Reading a nanobody interface on an ATP-binding protein

The target is an ATP-binding protein, or possibly one domain of it. Its sequence is: MDIELGIQNVARAVTFSTEESAEAVNATISAAVAENKPIVLNDDKGRRIIVPAGALGYAIVGSETKHAVGFGAL

The binder is a nanobody of 114 residues, numbered sequentially rather than by an antibody scheme. It starts as: QVQLVESGGGLVQAEGSLRLSCLVSGDLFDDAALGWYRQAPGKQREFVARINALDVPAYADSVRGRFTISKDNSKKTLYLQMGSLQPEDTAVYYCRLLLDRSYWGQGTQVTVSS

Predicted complex (target, then binder):
Amino acid sequence: MDIELGIQNVARAVTFSTEESAEAVNATISAAVAENKPIVLNDDKGRRIIVPAGALGYAIVGSETKHAVGFGAL
Amino acid sequence: QVQLVESGGGLVQAEGSLRLSCLVSGDLFDDAALGWYRQAPGKQREFVARINALDVPAYADSVRGRFTISKDNSKKTLYLQMGSLQPEDTAVYYCRLLLDRSYWGQGTQVTVSS
């Protein structure tokens, strides 16, 4: 599943893939923002992604990553 | 290698309480995301709660206010305190350790009778 975090005053978003469920990611971001605590997520490469709640501009919680892109009609 | 062993499940009356434990063997307890998931008969496995050392505990909407996730780093144990249990909470509960990949326990049955 793909995640995009927009950071205030930073042009490039933070993007990564995770095995966490969409519900777990949504709950983690919501709880961190509500408590003004760091957002802490794990990617599929063993990295910990840490974003201060005050720095978050937006979050896009994607669907499961898919490899089959339909270019065959070209 | 990481192993996770759940315990504390059982049969309980509605409005009752249970505490689940998950003992984690291996080196990754302090660094990983830790959480609880559950699977009721005929349903998909669903998120319940998540915690790590740097984060506020997070809960599914269906359990917020009734369940409390916690951990004890010295005992390498993850807990789920379940209160105000309802028949809808009946499921097999799994603990999860996530770092670069997921590690799952075998699950513990929780049955809430009306």
């Amino acid at each position: 599943m793909d995640i995009e975090l927009g950071i205030q005053n930073v042009a490039r978003a933070v993007t990564f893939s995770t095995e966490e469920s969409a519900e777990a990611v949504n709950a983690t971001i919501s709880a961190a923002v509500a408590e003004n605590k760091p957002i802490v997520l794990n990617d599929d490469k063993g990295r910990r992604i840490i974003v201060p709640a005050g720095a978050l501009g937006y979050a896009i919680v994607g669907s499961e990553t898919k490899h089959a892109v339909g270019f065959g009609a070209l | 290698q990481v192993q996770l062993v759940e315990s504390g499940g059982g049969l309980v009356q509605a409005e009752g309480s249970l505490r689940l434990s998950c003992l984690v063997s291996g080196d990754l307890f302090d660094d990983a995301a830790l959480g609880w998931y559950r699977q009721a008969p005929g349903k998909q496995r669903e998120f319940v709660a998540r915690i790590n050392a740097l984060d506020v505990p997070a809960y599914a909407d269906s359990v917020r206010g009734r369940f409390t996730i916690s951990k004890d780093n010295s005992k390498k144990t993850l807990y789920l305190q379940m209160g105000s249990l309802q028949p809808e909470d009946t499921a097999v509960y799994y603990c999860r350790l996530l770092l670069d990949r997921s590690y799952w326990g075998q699950g513990t049955q929780v049955t809430v009778s009306s």

The site on the target takes in an acidic loop (E19, E20, S21), a helix face (E23 to A31), and a stretch of loops and strands from K37 to R48. All structures and binding effects here are computed, not measured. Each mutant is made from, and compared with, the best design so far, called the baseline.

What does R50K do in the binder's CDR2? Predicted binding is about unchanged, so the mutation is not kept. R50 packs against target E20, forms a salt bridge with it, and hydrogen-bonds to T28 and the V40 backbone. Lysine retains the salt bridge and the T28 bond, which may be the contacts that matter most.

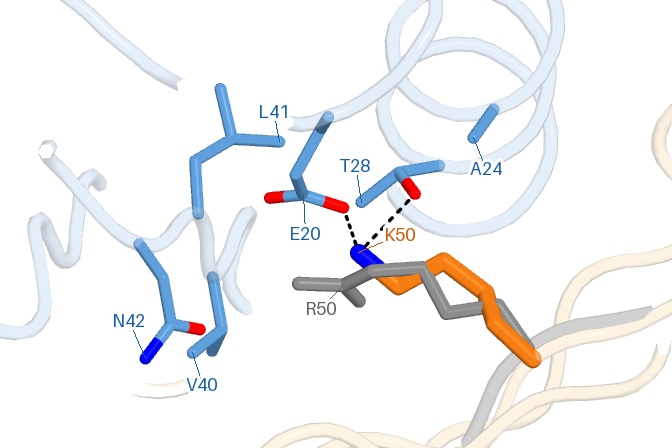
R50K near target E20, T28 and V40, with the old side chain gray, the new one orange and target residues blue. Here and below, any dashes link polar atoms that lie close in one sampled model; the discussion ignores those that don't recur across predictions.

How do L54N in CDR2 and R101N in CDR3 fare together? The mutant is predicted to bind far worse. Binder L54 packs against target V40, while R101 only grazes E19. The mutant has no reliable modelled pose. Losing a hydrophobic partner for V40 is a plausible cause, but neither mutation is tested alone.

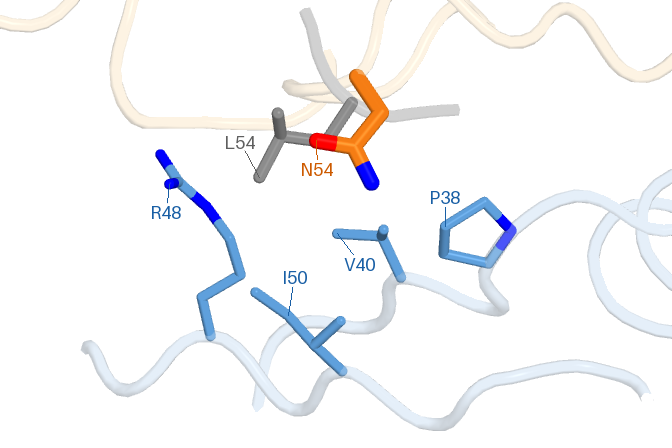
L54N, laid onto the baseline pose, near target P38, V40, R48 and I50.

What follows from A33Y in CDR1? It is predicted to impair binding greatly. Binder A33 lies just within reach of target N42, and with tyrosine there the nanobody cannot be placed with confidence. The ring probably needs more room than this spot offers.

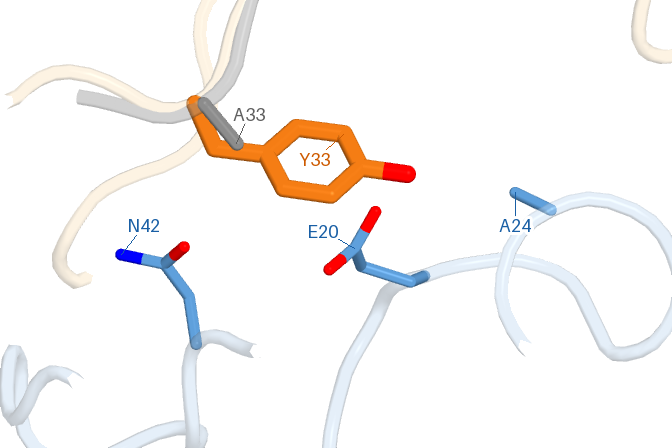
A33Y, laid onto the baseline pose, near target E20, A24 and N42.

What about V56Q in CDR2 with L98V in CDR3? This is a far better predicted binder and becomes the baseline. Binder V56 rests against target K37, whereas glutamine's amide hydrogen-bonds to the P38 backbone. The shorter V98 still packs against E19 and E20 but gives up leucine's contact with N42.

Elsewhere, binder Y37 now meets target S21 and binder D100 meets K45, while R50 loses its packing on E20 and S102 its side-chain hydrogen bond to E19. The interface seems to resettle, and neither mutation can take sole credit.

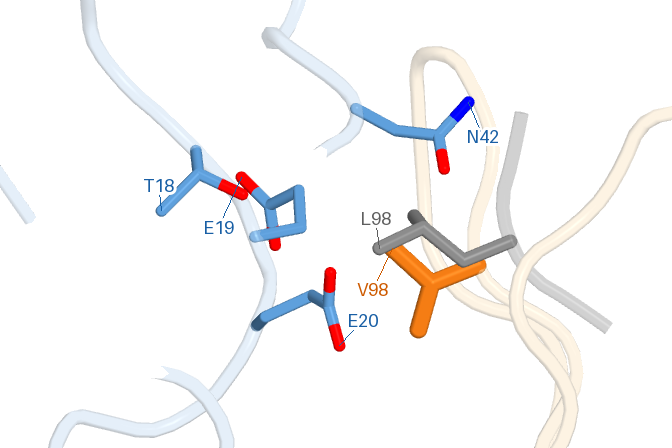
L98V near target T18, E19, E20 and N42.

What happens when D100K reverses a charge in CDR3? The mutation is predicted to improve binding and is carried forward. Aspartate packs only against target K45, but lysine lies along D44, K45 and G46, and binder V98 gains a backbone hydrogen bond to N42. Longer reach probably helps. A positive charge may also suit the acidic D43 and D44, although no salt bridge is modelled.

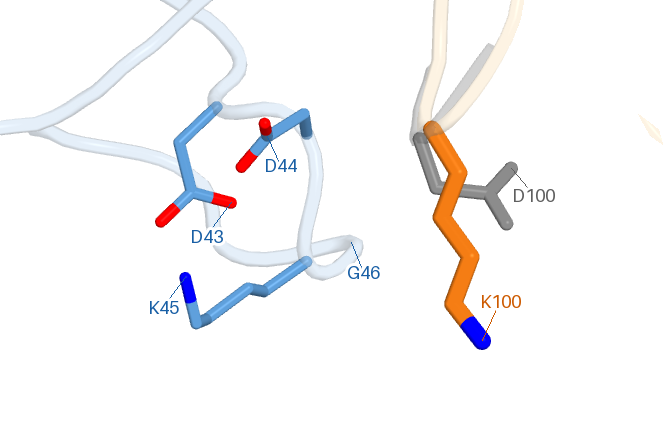
D100K beside target D43, D44, K45 and G46.

How does D31E in CDR1 fare with K100G? The pair is predicted to bind worse. Binder D31 forms a salt bridge with target R48, but here glutamate only brushes R48 and N42. Glycine gives up lysine's packing along D44 to G46, and binder V98 loses both its E19 packing and its N42 bond. Either mutation could contribute.

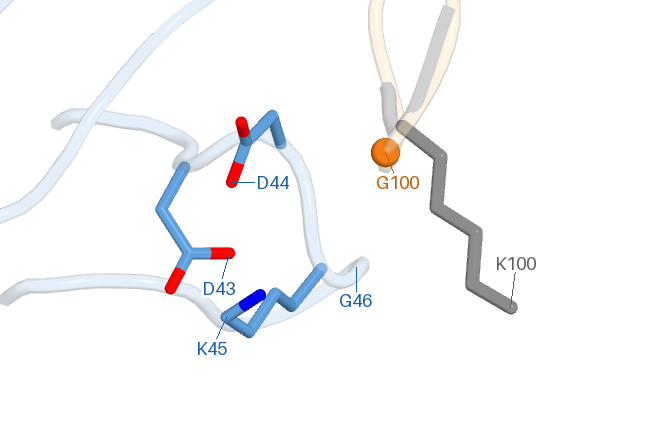
K100G, made together with D31E, beside target D43 to G46.

And K100G by itself? It too is a poorer predicted binder. Without a side chain, position 100 only skims the target's D44 to G46 stretch. Binder L99 gains packing against G46, but V98 loses it against E19. Removing the lysine is therefore enough for a predicted loss.

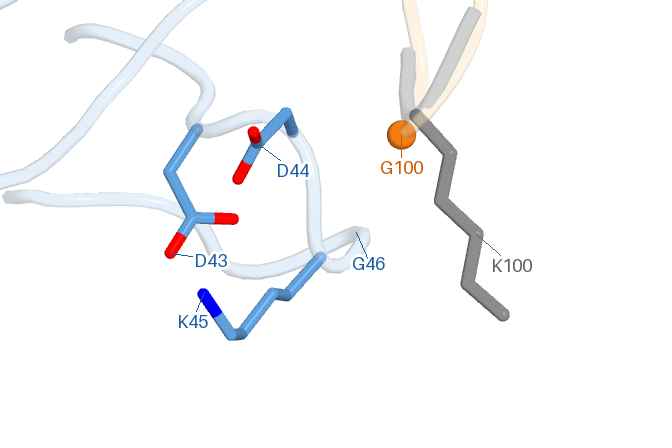
K100G alone beside target D43 to G46.

What does A58M do in CDR2? The mutant is predicted to bind far worse. Binder A58 sits against A27 on the target helix, and methionine leaves no trustworthy pose. An alanine facing an alanine suggests a close fit that a long side chain would disrupt.

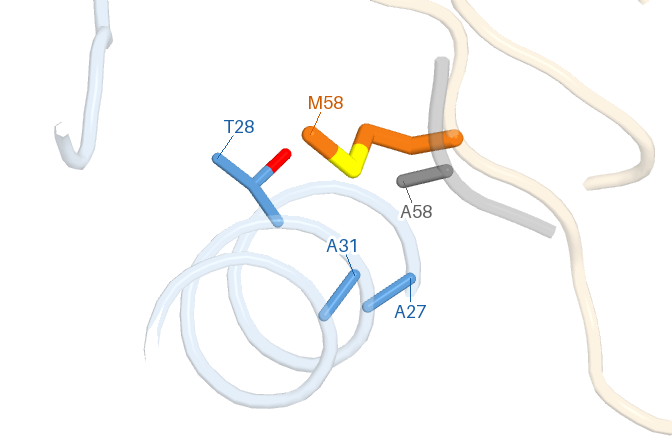
A58M near target A27, T28 and A31.

How does the neighbouring P57V fare? It makes little difference to predicted binding and is set aside. Proline and valine both make only glancing contact with target A31, so this position seems peripheral. Binder N52 loses its packing against V40 at no evident cost.

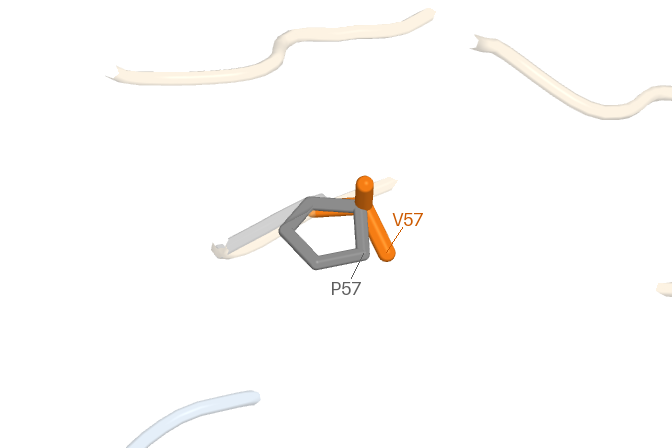
P57V, with no target residue close enough to be drawn.

What is the effect of K100H? It is predicted to impair binding. Histidine keeps the packing against target K45 but loses D44 and G46. Shorter, stiffer and mostly uncharged, it appears less able than lysine to follow this stretch.

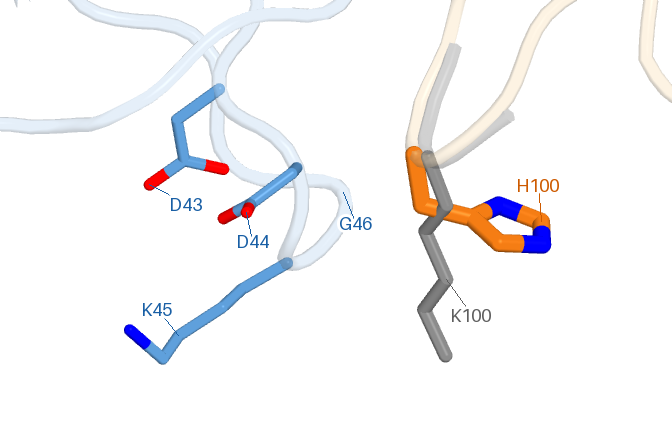
K100H beside target D43 to G46.

What comes of D31Y in CDR1? The result is a much poorer predicted binder. The salt bridge to target R48 disappears, and tyrosine makes only faint contact with R48 and N42. A neutral ring evidently cannot stand in for the carboxylate, and its bulk may add to the cost.

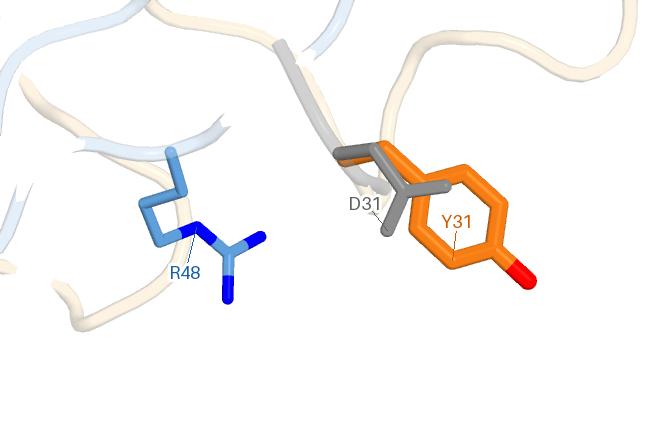
D31Y near target R48.

How does D55G in CDR2 combine with K100G? This mutant is predicted to bind worse. Binder position 55 has no lasting target contact as either residue. Glycine at 100 again loses the packing along D44 to G46, and binder V98 loses its N42 bond, although L99 picks up G46. The outcome resembles that of K100G alone, which probably accounts for it.

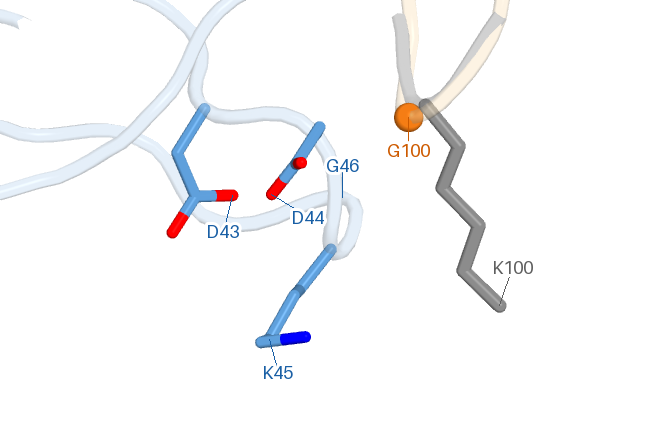
K100G, made together with D55G, beside target D43 to G46.

What if D31E is paired with D55G? Predicted binding stays about level, and the baseline stands. This time glutamate keeps the salt bridge to target R48, and position 55 remains clear of the target. Either acid therefore seems able to serve at 31, though glutamate's bridge does not hold in the earlier mutant with K100G.

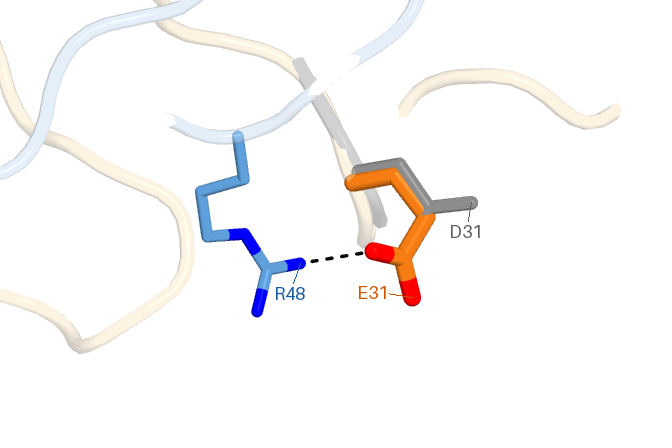
D31E near target R48.

What does N52D do in CDR2? The mutant is predicted to bind better and becomes the baseline. Asparagine and aspartate are similar in shape and both pack against target V40, so the contacts do not explain the gain.

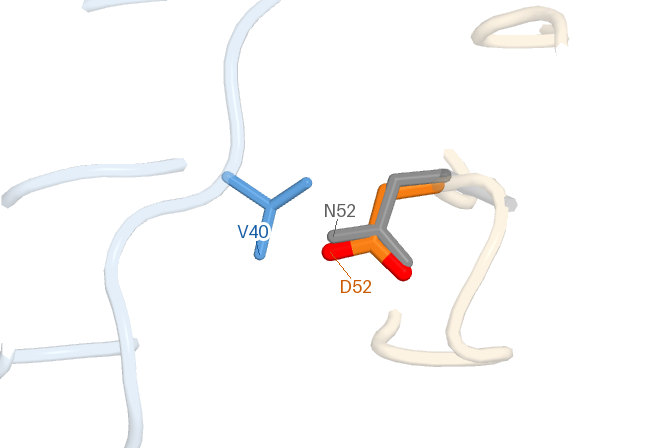
N52D near target V40.

How does S102N fare in CDR3? It is predicted to impair binding. Serine hardly reaches target E19, whereas asparagine hydrogen-bonds to it, and binder R50 gains packing against A24. These contacts do not account for the loss, and they show that an added hydrogen bond need not improve a design.

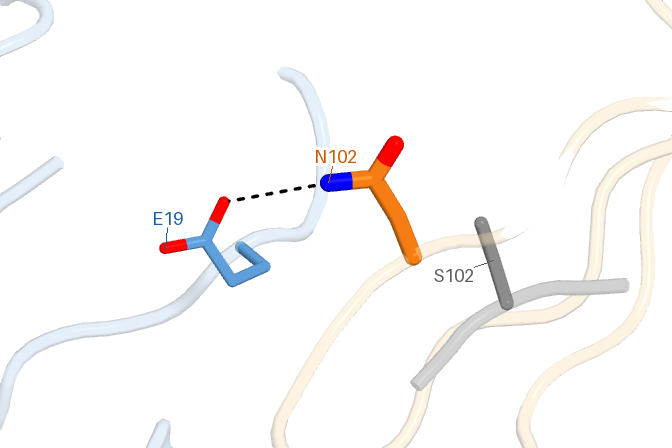
S102N near target E19.

What about A58I in CDR2? This is a poorer predicted binder. Isoleucine packs against target T28 as well as alanine's partner A27, but binder R50 loses its own packing against T28. Taken with the methionine result, this suggests that extra bulk crowds the helix face.

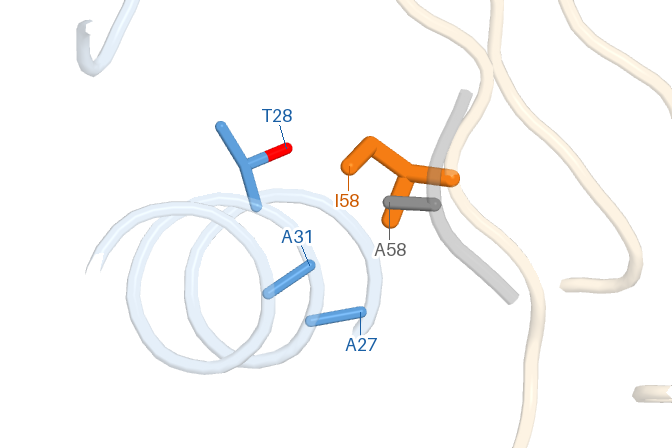
A58I near target A27, T28 and A31.

What is the effect of L99S in CDR3? Predicted binding is much the same, and the mutation is not kept. Both residues only brush target N42 and D43. A backbone hydrogen bond to N42 is lost from binder V98 and gained by D31, an exchange that may roughly balance.

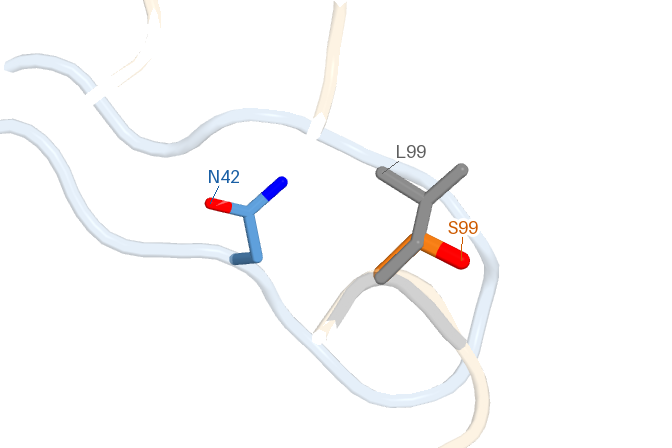
L99S near target N42.

The best design carries N52D, V56Q, L98V and D100K. It has a confidently modelled interface and is predicted to bind far better than the starting nanobody. Its sequence is: QVQLVESGGGLVQAEGSLRLSCLVSGDLFDDAALGWYRQAPGKQREFVARIDALDQPAYADSVRGRFTISKDNSKKTLYLQMGSLQPEDTAVYYCRLVLKRSYWGQGTQVTVSS

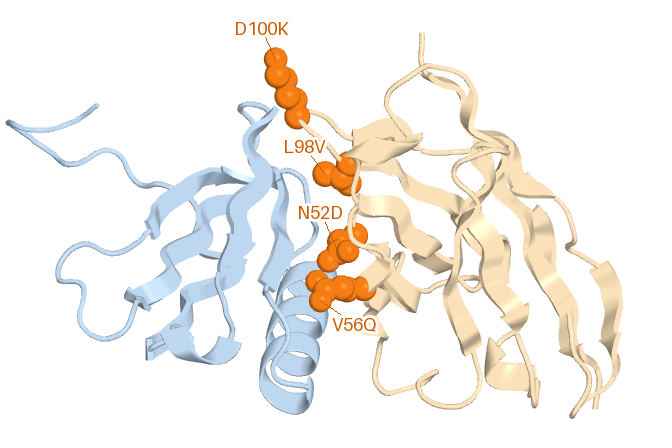
The final complex, with the target pale blue, the binder pale orange and the side chains that differ from the start as orange spheres.

The predictions favor a binder that answers the target's charges: an acid at 31 for target R48, arginine or lysine at 50 for E20 and T28, and the long side chain of lysine at 100 along D44 to G46. They favor glutamine at 56, bonding to the P38 backbone, together with valine at 98 against E19 and E20, though these are tested only as a pair. Beside target V40, they prefer aspartate to asparagine at 52, and leucine at 54 is probably worth keeping.

Binder F47 on the helix, Y37 at S21 and R96 at the E19 backbone also carry the modelled interface but are never varied, while positions 55, 57 and 99 tolerate the changes tried. The predictions favor keeping alanine at 33 and 58, and avoiding bulk at either, tyrosine at 31, glycine or histidine at 100, and asparagine at 102.